# A helical minibinder against a DUF5004 domain-containing protein from Ekhidna sp.

The binder covers a patch of this Ekhidna protein made of strands, neighboring loops and a short helix, where charged side chains lie beside aromatic and aliphatic ones. Nothing here was tested at the bench: the structures and every effect on binding are a model's predictions.

Target sequence: MKKTIIYFMVGLIACTNPVDNLEIGEPFDQSEAILDQWVLVRVHHIDELDLNKPFTDLTSLFTATASEIEFTSSSFTYTHGSGPDFLESDGTWQFDDENYPEYLSLNQTTQLQIGQPIRTYNDTLVLKLERKCEEKTVSSYEYLFTRK

Starting binder, 74 residues: MKELLKKNYKRQPPMSKLDALVIAYDVFEDLKEEGKLSDEQAKELQQEVQEMYKNFEGSVEEFFDKVLEFVDKQ

In silico complex, binder last:
Amino acid sequence: MKKTIIYFMVGLIACTNPVDNLEIGEPFDQSEAILDQWVLVRVHHIDELDLNKPFTDLTSLFTATASEIEFTSSSFTYTHGSGPDFLESDGTWQFDDENYPEYLSLNQTTQLQIGQPIRTYNDTLVLKLERKCEEKTVSSYEYLFTRK
Amino acid sequence: MKELLKKNYKRQPPMSKLDALVIAYDVFEDLKEEGKLSDEQAKELQQEVQEMYKNFEGSVEEFFDKVLEFVDKQ
């Protein structure tokens, strides 16, 4: 829906400069942009079966001592916080697509949806852990990190 | 509290201990939003279930049964 609306607006506007950023792909590699130390700052639980229900704010469960993730070119390090862990160990990471990643895989077992484009100038990393029942996403955990 | 926990368990069955913990958190937050728990009460219940989570070494189902037992005493 978002993409369809953008395409229609671009067609109507025709060659205006402010929209060019929406039509041009990412200016840099998201694999470079993710390379940093990230600190968990917010956690939301989203009921995917009821779009009218607001998210449940789980932040206080996770942030007395915040979890951290550091990404290097081939590996990640997970530092445990005081809240429940969503990862168990350090390991390797991989995007599902090197040009337009939608998912980040950790240790080839934990798959996280990338909630917004990862850019060097953006301080927020959004990763969503989907819960599925019979191939349908029923809820999501949305983890928001900021650069350390 | 017990009936809401069971309802949410059936609606979104937990696949992990964290899922089960979050079911409890959601119920406590819902009751807080409805005015049936104070902010302090919801926080205390969440802290108690978090401590249960940290110390529990069983299945998801066993953990959720422990949460139901805990809530029944409140």

At the outset, the binder's Arg11 and Gln12, at the end of helix 1 and in the following loop, meet the target's Asp47. Helix 2 runs across the target's Arg131, Tyr141, His45, Leu58 and Thr56, while helix 3 reaches its Leu61 and Pro84. Each step makes one change to the reference, the best design so far.

## The polar contacts of helix 2

The first step, D19Q, brings a large predicted loss. The binder's Asp19 lies against the target's Arg131, forms a salt bridge with it and hydrogen-bonds to the target's Tyr141. With glutamine, which is longer and neutral, the binder cannot be placed reliably, suggesting that this carboxylate helps locate the whole helix.

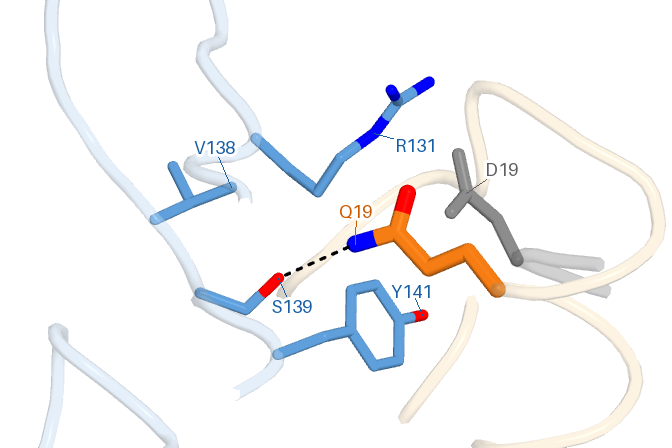
D19Q beside the target's Arg131 and Tyr141, with the old side chain gray, the new one orange and target residues blue. Throughout, dashed lines are the polar contacts of just the one model drawn; the text goes by what most predictions agree on, which may be fewer bonds.

With D26M, computed binding goes up sharply. The binder's Asp26 touches and hydrogen-bonds to the target's Thr56, whereas methionine rests against the target's Lys53. A flexible nonpolar chain may suit this spot, and it removes a negative charge from the vicinity of the target's Asp47. Met26 enters the reference.

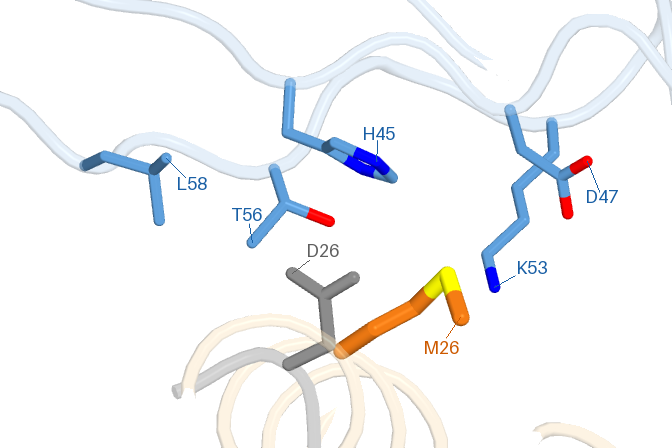
D26M with the target's Asp47, Lys53 and Thr56.

## Around the target's Asp47 and Lys53

R11A is disfavored by the calculation. The binder's Arg11 forms a salt bridge with the target's Asp47; alanine instead touches the target's Arg131 and hydrogen-bonds to it through the backbone. The binder shifts, gaining contacts through its Lys7 and Asn8, but its Gln12 lets go of the target's Asp47 and Val138.

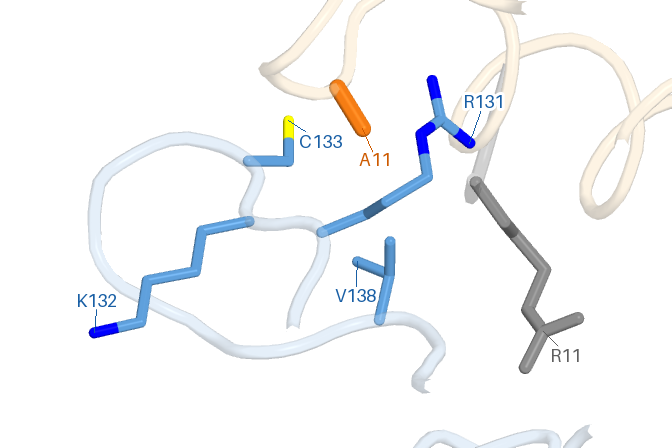
R11A near the target's Arg131 and Val138, with the old binder laid onto the new pose.

M26R is inferior by the score. Where the binder's methionine lies against the target's Lys53, arginine brings a second positive charge close to it. The likely repulsion seems to outweigh new contacts from the binder's Ser16 and Leu18, so Met26 stays.

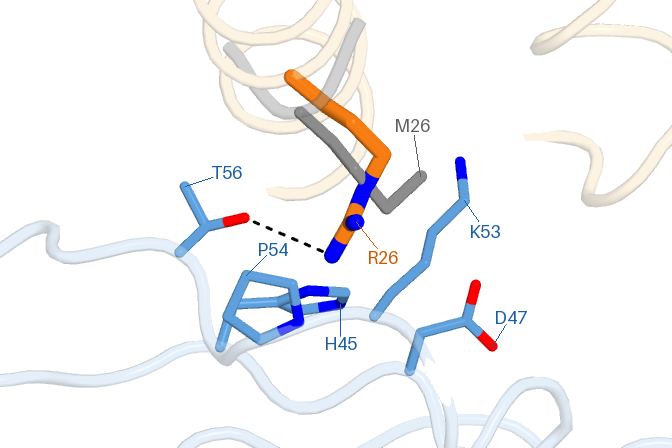
M26R with the target's Asp47 and Lys53.

The modelled interface deteriorates badly with R11M. Methionine leans on the target's Arg131 and cannot replace the salt bridge to Asp47. The binder shifts again, and despite new backbone hydrogen bonds, its Gln12 loses the target's Asp47 and Val138. Since alanine has a similar effect, Arg11's charge probably holds the loop in register.

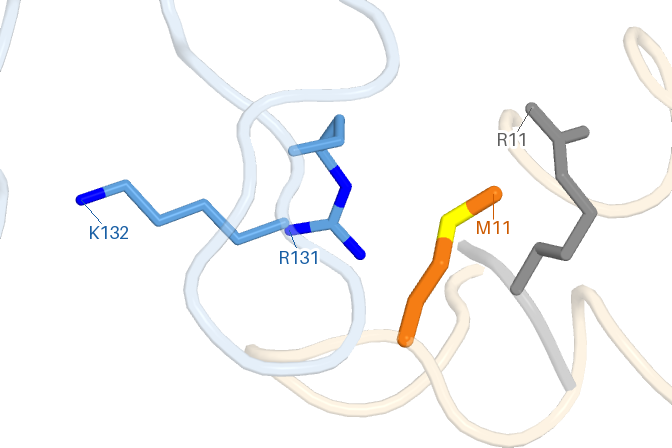
R11M near the target's Arg131 and Lys132, with the old binder laid onto the new pose.

Q12H gives a predicted loss. The binder's Gln12 hydrogen-bonds to the target's Asp47 and to the backbone of Val138, against which it also rests. Histidine keeps a bond to Asp47 but drops Val138, perhaps because a rigid ring cannot span both. The binder's Met26 also moves from the target's Lys53 to His45 and Thr56.

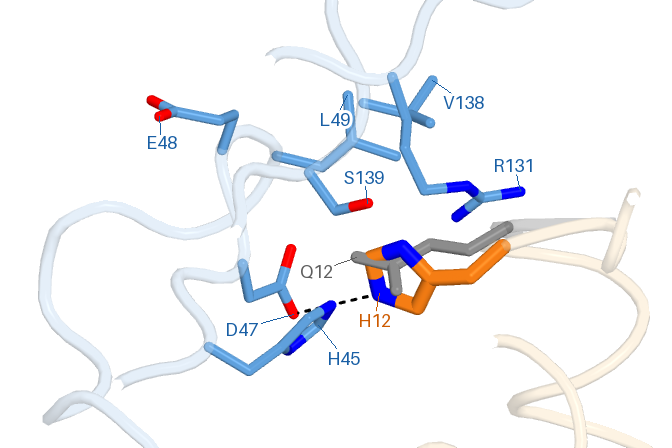
Q12H with the target's Asp47 and Val138.

## Along the face of helix 2

The calculation favors E29D. The binder's Glu29 only grazes the target's Thr56, and the shorter aspartate merely brushes Phe55 and Thr56. Nearby, the binder's Met26 gains contact with the target's Asp47. The benefit may be indirect, as the contacts at position 29 hardly explain it. Asp29 is carried forward.

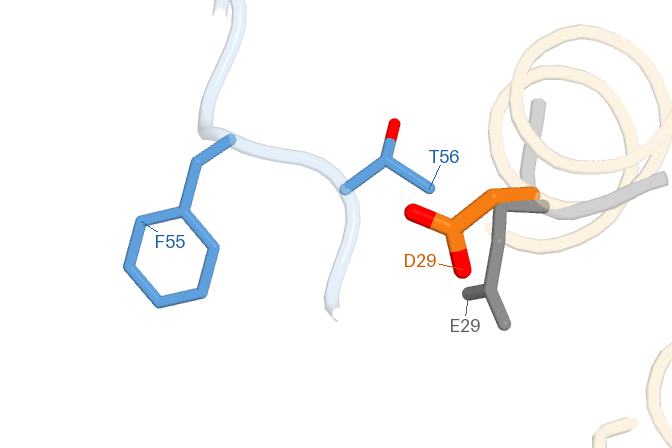
E29D beside the target's Phe55 and Thr56.

Computed binding goes down with V22I. Both side chains sit against the target's His45, Leu58 and Tyr141, so the extra carbon finds no new partner, and the binder's Leu18 loses touch with Tyr141. The added bulk may hold the helix slightly off the surface.

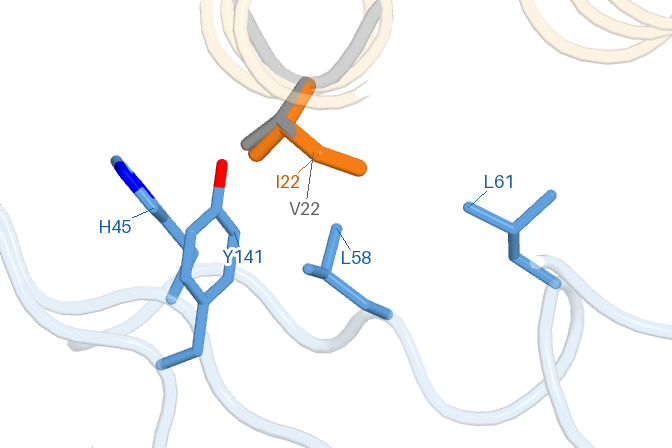
V22I with the target's His45, Leu58 and Tyr141, with the old binder laid onto the new pose.

## The binder's loop and the start of helix 2

P13Q is strongly disfavored by the calculation. The binder's Pro13 rests on the target's Cys133 and makes a backbone hydrogen bond to Arg131; glutamine holds no lasting contact. The binder's Arg11 and Gln12 also lose the target's Leu49 and Val138, respectively. Proline's restricted backbone plausibly shapes the loop for its neighbors.

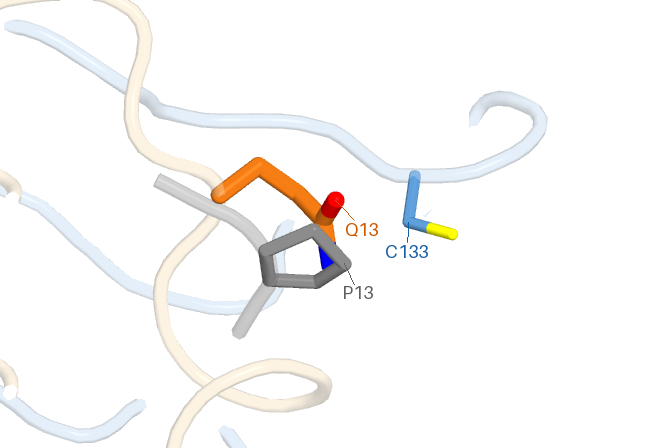
P13Q beside the target's Cys133.

A large predicted loss follows D19K. The binder gives up aspartate's bonds to the target's Arg131 and Tyr141, and no dependable arrangement of the complex emerges. Lysine would face Arg131 with a like charge, although the glutamine result suggests that losing the aspartate is damaging enough.

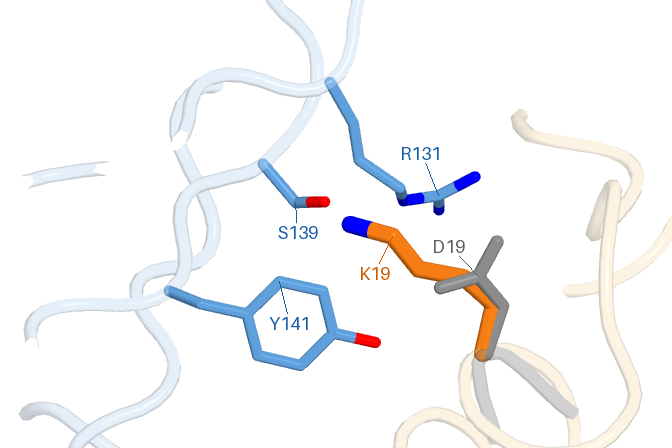
D19K near the target's Arg131 and Tyr141, with the variant laid onto the earlier design's pose.

Q12L is far inferior by the score. In the current reference, the binder's Gln12 bonds to the target's Asp47 and Val138 and, through its own backbone, to Arg131. Leucine has no polar tip and simply lies against Arg131. The binder's Pro13 loses both its contacts too, so the disruption spreads along the loop.

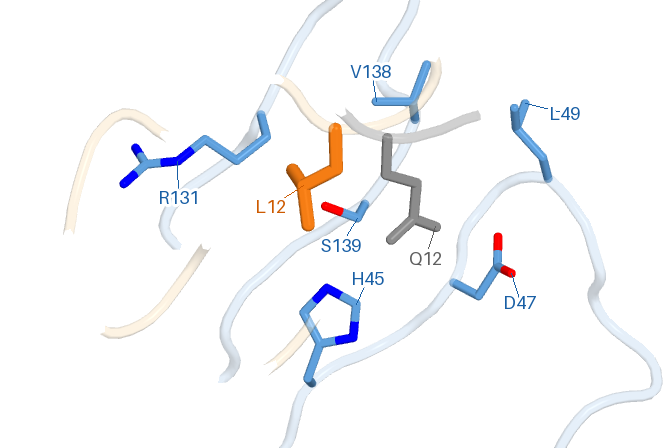
Q12L with the target's Asp47, Arg131 and Val138.

With Q12R, computed binding also falls steeply. Arginine forms a salt bridge with the target's Asp47 but abandons glutamine's links to Arg131 and Val138. Meanwhile the binder's Arg11 loses Asp47 and Leu49, and its Pro13 loses Cys133. The two arginines appear to compete for one carboxylate, so the new bridge only replaces an existing one.

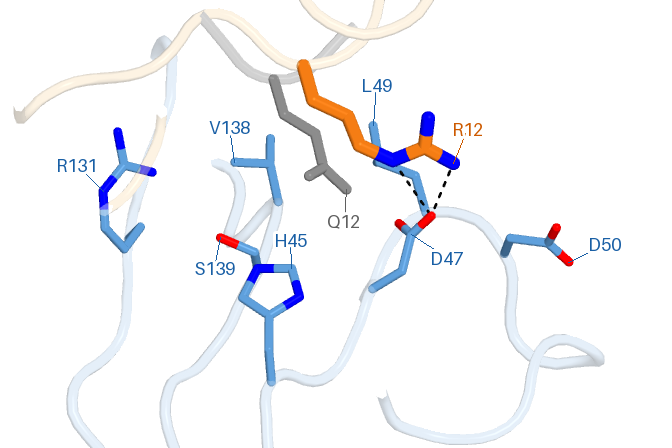
Q12R with the target's Asp47, Leu49 and Val138.

## Contacts around the target's Tyr141 and Arg131

The modelled interface improves with V22A. Alanine gives up valine's contact with the target's Leu58 but keeps His45 and Tyr141. The binder's Asp19 gains a backbone hydrogen bond to Tyr141 and its Tyr25 reaches the target's Thr56, though Met26 leaves Lys53. Taken with the isoleucine result, this suggests that a smaller residue lets the helix settle closer. Ala22 joins the reference.

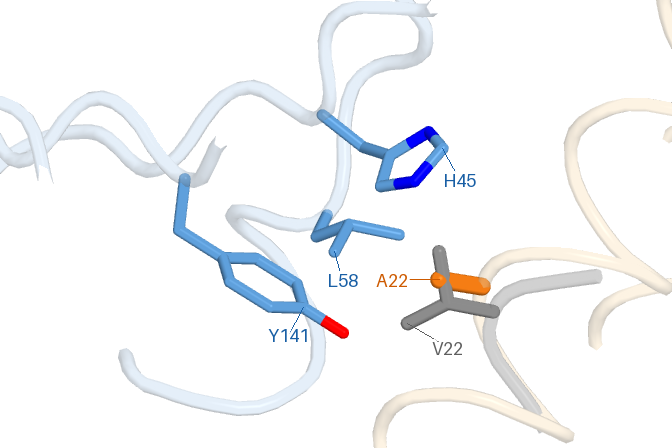
V22A with the target's His45, Leu58 and Tyr141.

P13H comes out inferior by the score. Histidine trades proline's contacts with the target's Arg131 and Cys133 for contact with Lys132 and a hydrogen bond to its backbone. The binder shifts, and its Gln12 loses three hydrogen bonds. As with glutamine at this position, removing proline seems to unsettle the neighboring residue.

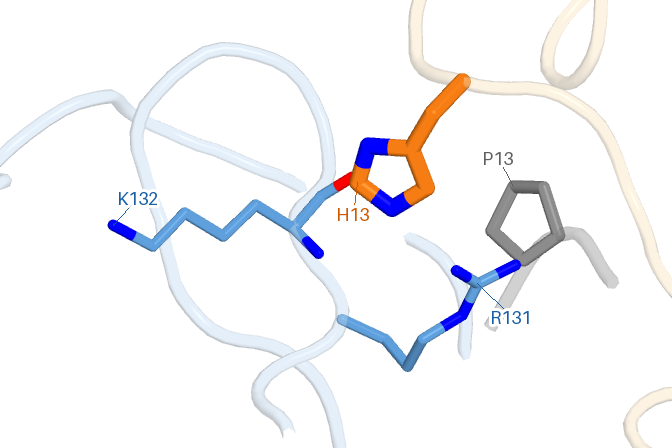
P13H near the target's Arg131 and Lys132, with the old binder laid onto the new pose.

M15E leaves computed binding essentially unchanged. The binder's Met15, in the loop, scarcely reaches the target's Arg131. Glutamate forms a salt bridge with it, but the binder's Gln12 loses its backbone bond to the same arginine. The effects may cancel, and the reference keeps methionine.

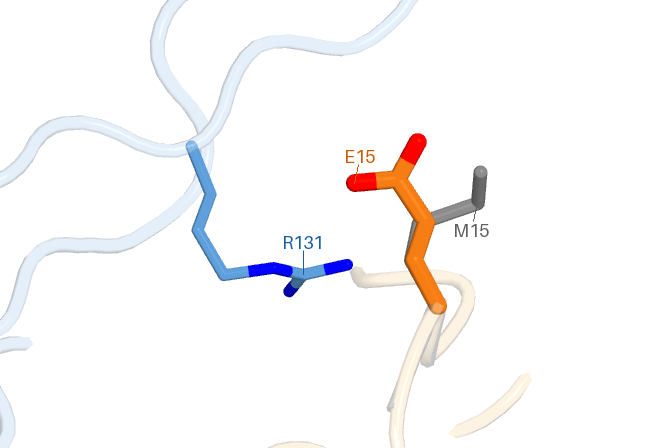
M15E beside the target's Arg131.

D19Y produces a severe predicted loss. The binder's aspartate holds the target's Arg131 and Tyr141, whereas tyrosine finds no stable partner and the binder adopts a different pose. A bulky neutral ring appears unable to stand in for the compact carboxylate.

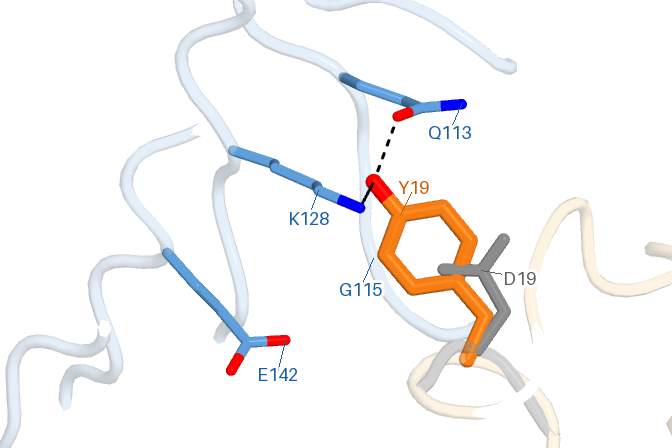
D19Y with the target's Gln113, Gly115, Lys128 and Glu142, with the old binder laid onto the new pose.

## Helix 2 and the loop that precedes it

M26D, restoring the starting residue, is disfavored by the calculation. The binder's Met26 now lies against the target's Asp47, while aspartate hydrogen-bonds to His45 and Thr56. The binder's Pro13 loses contact with the target's Cys133, and its Asp30 with Lys53. Both charges tried here trail methionine, perhaps because a neutral chain best tolerates a site flanked by an acid and a base.

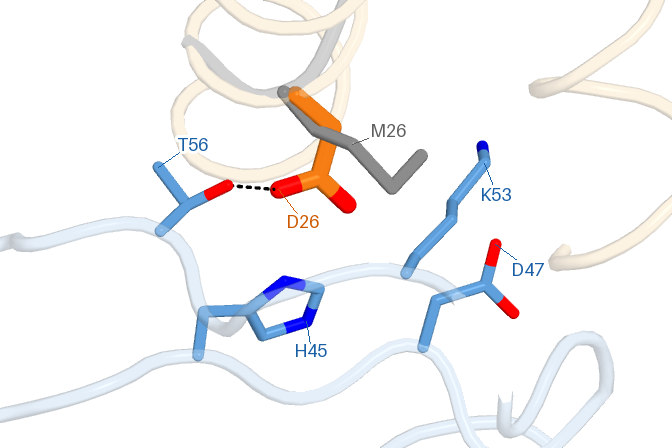
M26D with the target's His45, Asp47, Lys53 and Thr56.

Computed binding drops heavily with P14E. The binder's Pro14 makes only glancing contact with the target's Arg131, and glutamate adds a backbone hydrogen bond to it. However, the binder's Gln12 loses its bonds to Asp47 and Arg131, a cost not offset by Arg11 moving away from the target's like-charged Lys53. This proline probably matters through loop shape.

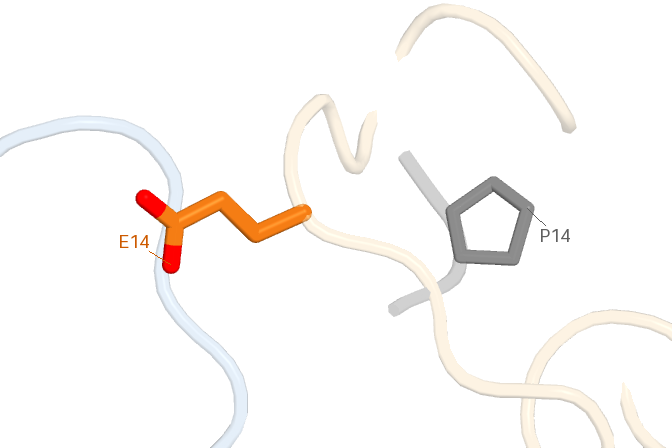
P14E, with the old binder laid onto the new pose and no target residue close enough to draw.

For D19P, the modelled interface deteriorates greatly. Proline still touches the target's Arg131 but makes neither aspartate's salt bridge nor its hydrogen bonds to Tyr141. The binder's Leu18 also loses Tyr141, and contacts rearrange farther along the helix. Proline may strain the helix, but the missing carboxylate is what all the replacements here share.

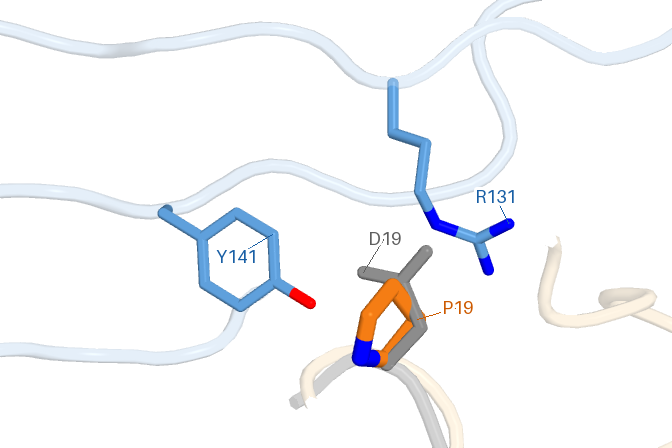
D19P with the target's Arg131 and Tyr141.

## The complete interface

The best design carries D26M, E29D and V22A. It is far superior to the start by the score, and its interface is predicted with confidence.

Final binder: MKELLKKNYKRQPPMSKLDALAIAYMVFDDLKEEGKLSDEQAKELQQEVQEMYKNFEGSVEEFFDKVLEFVDKQ

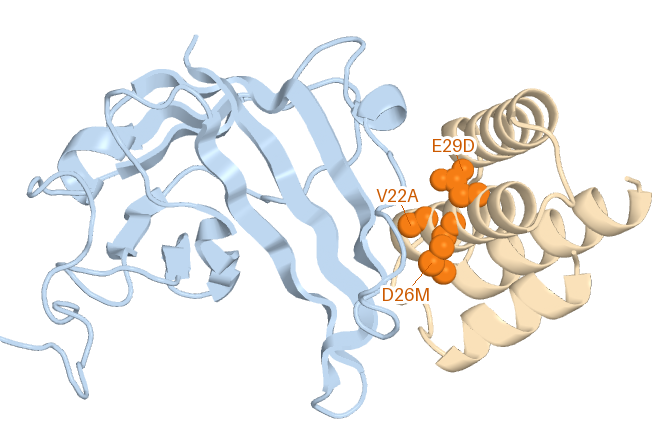
The final complex, with the target pale blue, the binder pale orange and side chains that differ from the start as orange spheres.

The predictions favor a binder with two polar anchors. One is aspartate at position 19, engaging the target's Arg131 and Tyr141. The other is Arg11 with Gln12, both meeting the target's Asp47, with the glutamine also tying in Arg131 and Val138. Prolines at binder positions 13 and 14 appear to hold this loop in shape.

Along helix 2, the calculation prefers a small residue at position 22 against the target's His45 and Tyr141, neutral methionine at 26, and aspartate over glutamate at 29. The binder's Leu18, Leu21, Tyr25, Gln50 and Tyr53 cover a largely nonpolar patch including the target's Leu58, Leu61 and Pro84, and its Asp30 pairs with Lys53, though none of these was varied.

The predictions argue against bulk at binder position 22, charge at 26, a second arginine at 12, and replacing either anchor or the loop prolines. A new hydrogen bond or salt bridge brings no predicted gain here when it displaces those already holding the loop.